Target: the cobaltochelatase subunit CobN from Gammaproteobacteria, possibly a single domain of it: LHSGRNLFAFEADKVPTRAAYEAGAEAFGQLLESYRAEHQGRAPEKLAFSLWSSETMRHLGIVESQALHALGLRPRWDAGGRLLALDIVPAAELGRPRVDVVLQVTSVYRDQFDGFMRLLAEAIERL

Starting minibinder: RRRFRSFRAFVRALFAFVQRRRRELGDGDEDALFRAVAEFVFEEMDERRRRGLRVRSVVFLVLDDDDDDDDRTFFVIAAMADDDEEQ

Predicted structure:
């Protein structure tokens, strides 16, 4: 089967997974603590992340989830774990200002994870 | 302080900035290049906010590293409301 679609049966439409989203919260919290220690207690206003297809295939969306936490977005999954949408965490629940995010991607990442990128773009329009 | 009249003008300036910084940094320092590019984008986001435009952005940057002139594709996903009829 040439298509390569099922070469490793990777399911890009399930990224980030629920576990990655939860791990991303912990990772983002550590990032904030480190930033505050270096910046006199101030929170970052802007963060930049690099996204690599090979890395995301391994961690299943932990870096993406850090960006989602920075922006105050929460995945909504269907019963099979496919990502349906990115919902806005209300400001009162979030409890902090949202952080601007720049995401560097490659053309390979864009081709493989275009579904996630579209859902993020749609959520940003609502922010 | 820079002001771009349209999103297209911003994208052209971003391409030129990337080419210049890559020459200045040399090969192999992609992290420094990315930081410089992110700063350039963040400055535009701040400028748009100062102009009263809505910006709550994430920006996707697609930077394919190729030594040909047609090698870079910028894919910017941002809520940089390019309002105006100018876009």
């Amino acid at each position: 089967l040439h298509s390569g679609r099922n070469l490793f049966a990777f399911e890009a439409d399930k990224v980030p997974t629920r576990a990655a989203y939860e791990a991303g919260a912990e990772a983002f919290g550590q990032l904030l603590e480190s930033y505050r220690a270096e910046h006199q207690g101030r929170a970052p206003e802007k963060l930049a992340f690099s996204l690599w297809s090979s890395e995301t295939m391994r961690h299943l969306g932990i870096v993406e989830s850090q960006a989602l936490h920075a922006l105050g977005l929460r995945p909504r999954w269907d019963a099979g774990g496919r990502l349906l949408a990115l919902d806005i965490v209300p400001a009162a629940e979030l409890g902090r200002p949202r952080v601007d995010v720049v995401l560097q991607v490659t053309s390979v990442y864009r081709d493989q994870f275009d579904g996630f990128m579209r859902l993020l773009a749609e959520a940003i329009e609502r922010l | 302080r820079r002001r771009f009249r349209s999103f297209r003008a911003f994208v052209r300036a971003l391409f030129a900035f990337v080419q210049r910084r890559r020459r200045e940094l040399g090969d192999g320092d992609e992290d420094a290049l990315f930081r410089a590019v992110a700063e350039f984008v963040f400055e535009e986001m701040d400028e748009r906010r100062r102009r009263g435009l809505r910006v709550r952005s994430v920006v996707f940057l697609v930077l394919d590293d190729d030594d040909d002139d047609d090698d870079r594709t910028f894919f910017v996903i941002a809520a940089m409301a390019d309002d105006d009829e100018e876009q």

All structures and outcomes described here are predicted by a model, and none has been measured.

## Variant 1: position 56

What does R56→I do in a binder loop?

Result: The change is expected to reduce affinity. R56 lies against target L127 and hydrogen-bonds to its backbone. Isoleucine's side chain cannot make that bond, which may be why the model finds no convincing placement for the variant. The starting design remains the baseline.

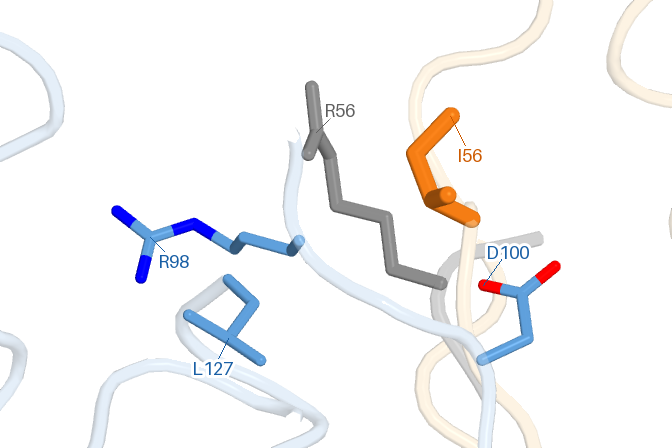
R56→I near target R98, D100 and L127, with the old side chain gray, the new one orange and target residues blue. Throughout, dashed lines are the polar contacts of just the one model drawn; only those that persist from model to model count as bonds in the text.

## Variant 2: positions 57 and 62

How do the loop changes S57→N and V62→L fare, on either side of the binder's strand?

Result: The variant outperforms in silico and becomes the baseline. N57 keeps the backbone pairing with target V101 and adds a hydrogen bond to target D100, a natural partner for an amide. L62 still touches target V105 but trades R110 for T106, while binder V58 gains contact with target L71. Either change could be responsible.

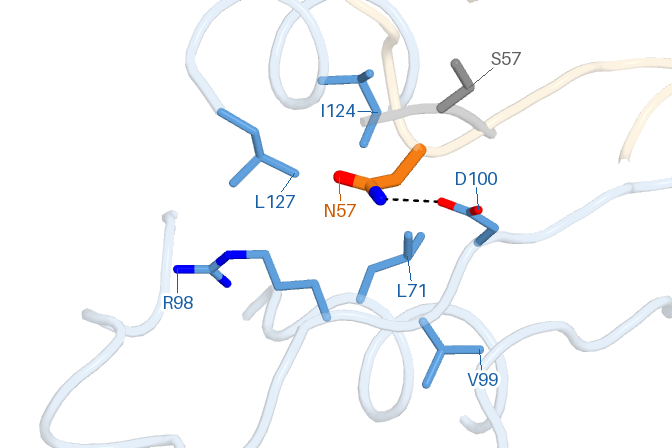
S57→N among target L71, R98, V99, D100, I124 and L127.

## Variant 3: positions 34, 42, 61 and 63

What if the binder takes F34→Q and F42→L in its second helix, L61→T in its strand and L63→N just beyond?

Result: A much weaker binder is expected, so the baseline stays. Binder F34 covers target A48, F49, V102 and Q104, and F42 covers K46, L47, D100 and V102. The two leucines pair with the target's backbone and touch V102 and Q104. No reliable complex emerges, plausibly because so much nonpolar surface goes at once.

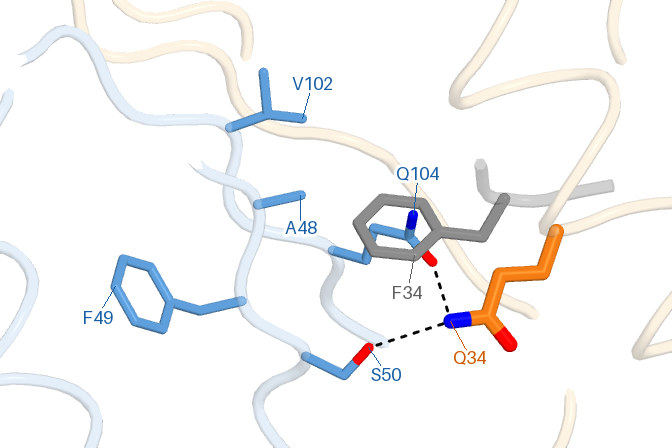
F34→Q beside target A48, F49, S50, V102 and Q104.

## Variant 4: position 60

And F60→S alone, in the binder's strand?

Result: This variant underperforms badly in silico and is dropped. The baseline's ring rests on target L103, M117 and L120, a hydrophobic patch where strand meets helix. Small, polar serine presumably leaves that patch uncovered, and the docking becomes uncertain.

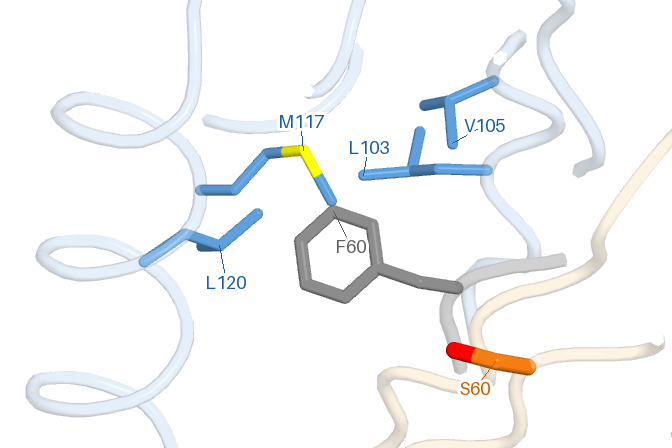
F60→S, overlaid on the earlier pose, with target L103, V105, M117 and L120.

## Variant 5: positions 59 and 63

What follows from V59→T in the binder's strand, together with L63→I?

Result: Affinity is expected to fall, and the baseline stands. Binder V59 pairs its backbone with target V101 and L103, while L63 pairs with V105 and touches Q104. The variant docks differently, and neither new residue holds a lasting contact. Side chains can evidently matter even where the backbone does the bonding.

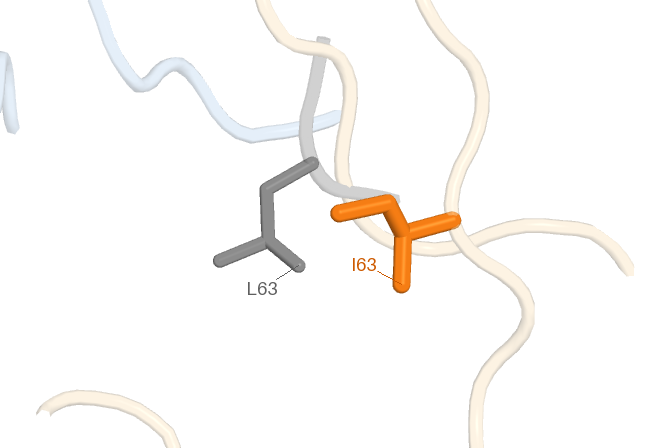
L63→I, with the old binder overlaid on the new pose and no target residue near enough to draw.

## Variant 6: positions 46, 57, 61 and 63

How does the binder respond to D46→E, N57→S, L61→F and L63→F?

Result: The set is expected to reduce affinity sharply and is not kept. It lengthens the acid that forms a salt bridge with target K46, removes the amide that bonds to target D100, and puts rings where the backbone pairs with target L103 and V105. Crowding is one possible cause, but without a trustworthy structure no change can be singled out.

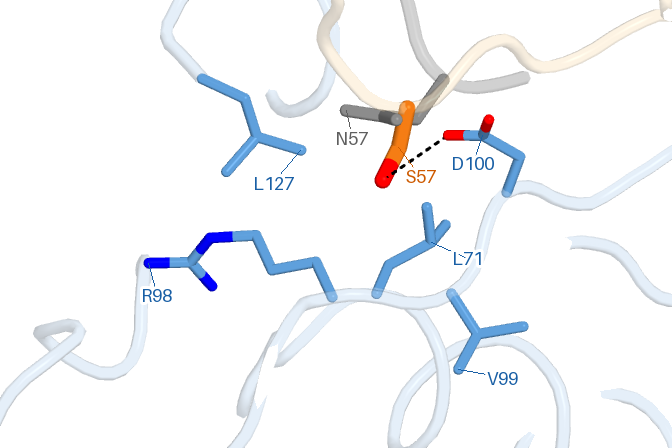
N57→S with target L71, R98, V99, D100 and L127.

## Variant 7: position 42

What does F42→L do on its own in the binder's second helix?

Result: The variant is expected to be a far weaker binder, leaving the baseline in place. F42 spreads across target K46, L47, D100 and V102, and with leucine the model cannot settle on a complex. Leucine is also hydrophobic, so the ring's size and flat shape probably matter. This change could by itself account for variant 3.

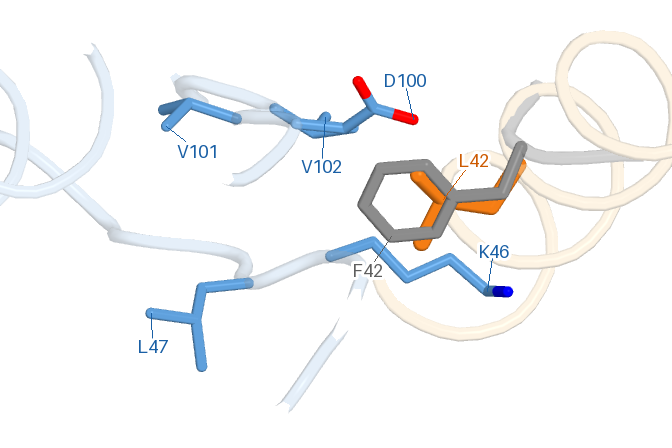
F42→L facing target K46, L47, D100, V101 and V102.

## Variant 8: positions 49, 56, 62 and 65

What about R49→E in the binder's second helix, with R56→G, L62→A and D65→E in its loops?

Result: In silico, the combination underperforms by a wide margin and is discarded. In the baseline, R49 forms a salt bridge with target D100, and R56 now forms one with target E125. L62 touches target V105 and T106, while D65 has no regular partner. Losing both arginines and placing an acid near D100 may explain why no dependable pose remains.

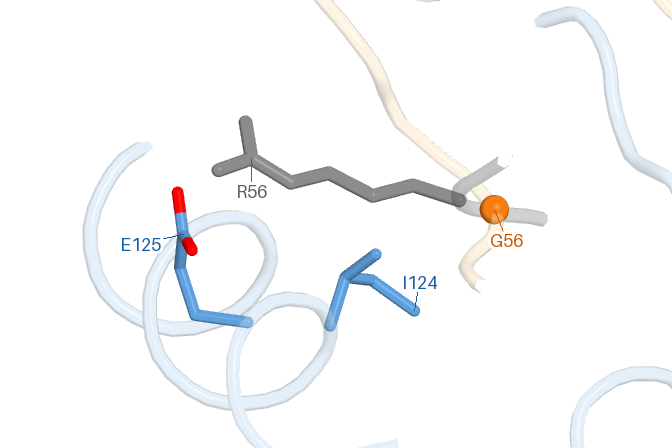
R56→G, superimposed on the earlier pose, beside target I124 and E125.

## Variant 9: positions 42 and 79

Where do F42→R and the loop change A79→Y take the binder?

Result: A large loss of affinity is expected, so neither is retained. Arginine replaces the ring with a positive charge near target K46, and tyrosine adds bulk where alanine only grazes target I124. The placement becomes unreliable, and variant 7 suggests that losing the ring could suffice.

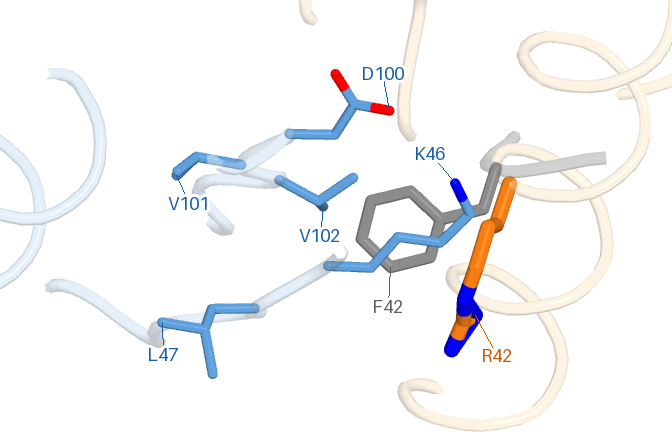
F42→R, laid onto the earlier pose, with target K46, L47, D100, V101 and V102.

## Variant 10: positions 59 and 62

Suppose the binder carries V59→I and L62→A: what then?

Result: It is expected to be a weaker binder, and the baseline holds. The pose shifts, so position 59 loses its pairing with target V101 and L103, and position 62 leaves V105 and T106. Binder F75 reaches target R110, but binder V58 and L63 slip off target L71 and Q104. As in variant 5, the strand seems easily displaced.

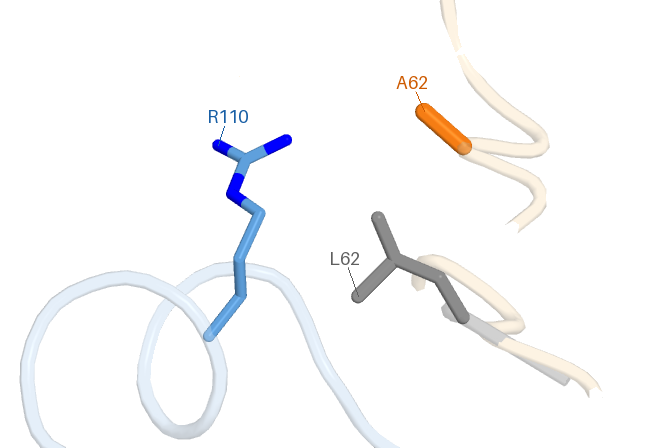
L62→A near target R110, with the old binder laid onto the new pose.

## Variant 11: positions 46, 54, 60 and 63

What is the effect of D46→L, R54→Y, F60→A and L63→W on the binder?

Result: The variant heavily underperforms in silico and is set aside. It gives up the acid paired with target K46 and an arginine brushing target E125, enlarges position 63, and removes the ring from target L103, M117 and L120. No credible complex forms in the model. Given variant 4, F60→A is a likely contributor.

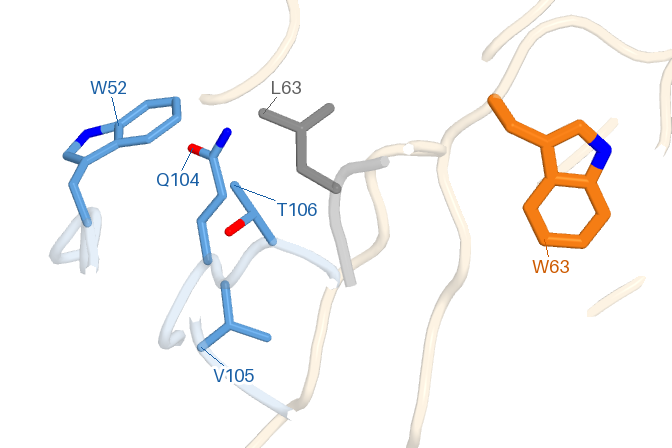
L63→W, overlaid on the earlier pose, with target W52, Q104, V105 and T106.

## Variant 12: positions 35 and 73

How do R35→L in the binder's second helix and T73→D in a loop compare with the baseline?

Result: The pair is expected to enhance affinity, and both are carried forward. Neither position touches the target consistently, before or after, so the contacts do not explain the gain. An effect on the binder's own fold or charge is possible.

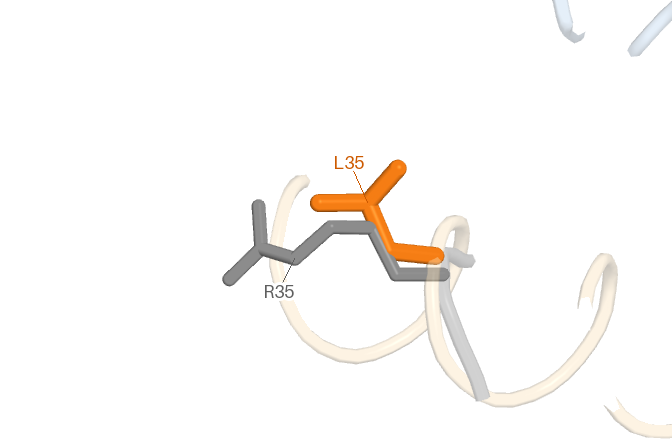
R35→L, with no target residue close enough to show.

## Variant 13: position 62

What happens with L62→N alone, just past the binder's strand?

Result: A stronger binder is expected, and this becomes the baseline. Leucine lies against target V105 and T106, whereas asparagine keeps T106 and hydrogen-bonds to S107. Binder V58 also gains target L120, though binder L63 loses Q104. An amide appears to suit this hydroxyl-bearing edge of the site.

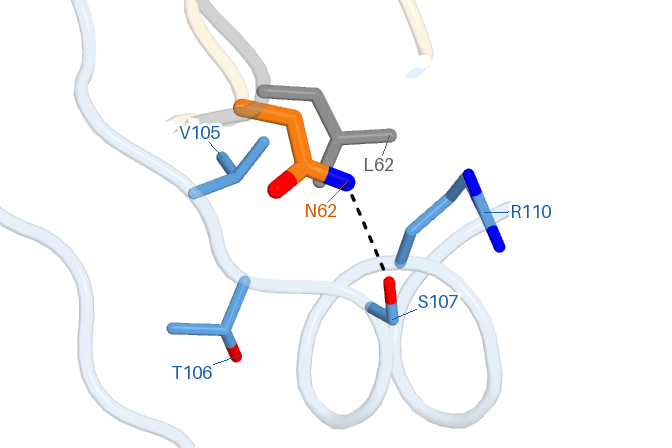
L62→N with target V105, T106, S107 and R110.

## Variant 14: positions 30, 45, 54 and 60

What do E30→D, M45→L, R54→W and F60→L do to the binder?

Result: Together they are expected to reduce affinity greatly, and the baseline is unchanged. E30 has no stable target contact, but M45 touches target D100, R54 now bonds to the backbone of target E125, and F60 covers the hydrophobic patch. The variant has no well-defined pose. Leucine may be too small at position 60, although it is not tested alone.

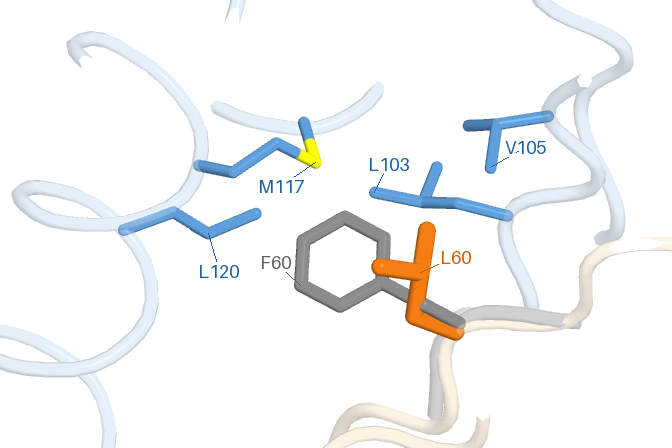
F60→L facing target L103, V105, M117 and L120.

## Variant 15: positions 42, 59, 62 and 75

How does the binder fare with F42→M, V59→I, N62→T and F75→R?

Result: It underperforms severely in silico, so none is adopted. The changes remove the ring over target V102, enlarge a strand residue, replace the amide bonded to target S107, and put a positive charge near target R110. Any of these might contribute to the unresolved docking, and the F42 change echoes variants 7 and 9.

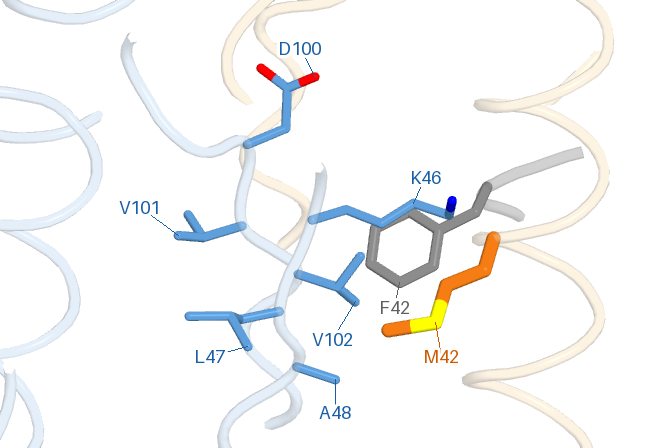
F42→M with target K46, L47, A48, D100, V101 and V102.

## Variant 16: positions 11, 59, 75 and 77

What comes of V11→A in the binder's first helix, V59→A in its strand, and F75→L and I77→G in a loop?

Result: The set is expected to enhance affinity and becomes the baseline. A59 preserves the backbone pairing with target V101 and L103. Positions 11 and 77 stay off the target, and position 75 loses its faint contact with target R110, which binder V76 now touches. Binder F42 also gains target V101. Smaller side chains may let the binder settle better, but no single change can be credited.

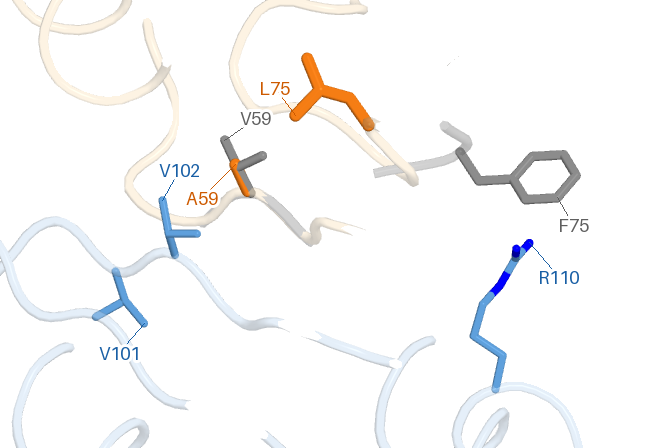
V59→A and F75→L with target V101, V102 and R110.

## What this target wants

Variant 16 is the best design overall, with a confidently modelled interface and far stronger predicted binding than the start. It carries V11→A, R35→L, S57→N, V59→A, L62→N, T73→D, F75→L and I77→G.

Its sequence: RRRFRSFRAFARALFAFVQRRRRELGDGDEDALFLAVAEFVFEEMDERRRRGLRVRNVAFLNLDDDDDDDDRDFLVGAAMADDDEEQ

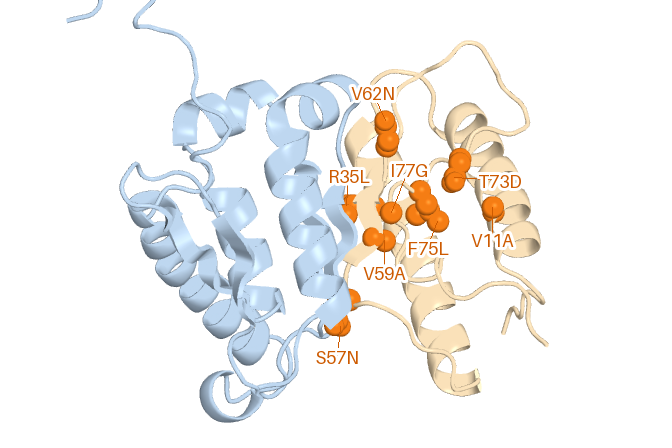
The final complex, with the target pale blue, the binder pale orange and side chains that differ from the start as orange spheres.

The predictions favor a binder whose residues 57 to 61 pair backbone to backbone with target V101, L103 and V105, with aromatic rings alongside. Binder F42, over target K46, L47 and V102, and F60, over target L103, M117 and L120, have the clearest support, since each is replaced alone at great predicted cost. Binder F34 and L61 also cover target V102, though they are only changed in groups.

Around this core, the predictions favor polar partners: binder N57 and R49 for target D100, D46 for target K46, R56 for target E125, and N62 and D64 for target S107. At binder position 59, alanine and valine both preserve the pairing, while threonine and isoleucine appear only in variants that underperform.

The changes to avoid, on these predictions, are replacing the rings at binder positions 42 and 60, removing the arginine at 56, and anything that pulls the binder's strand away from the target's.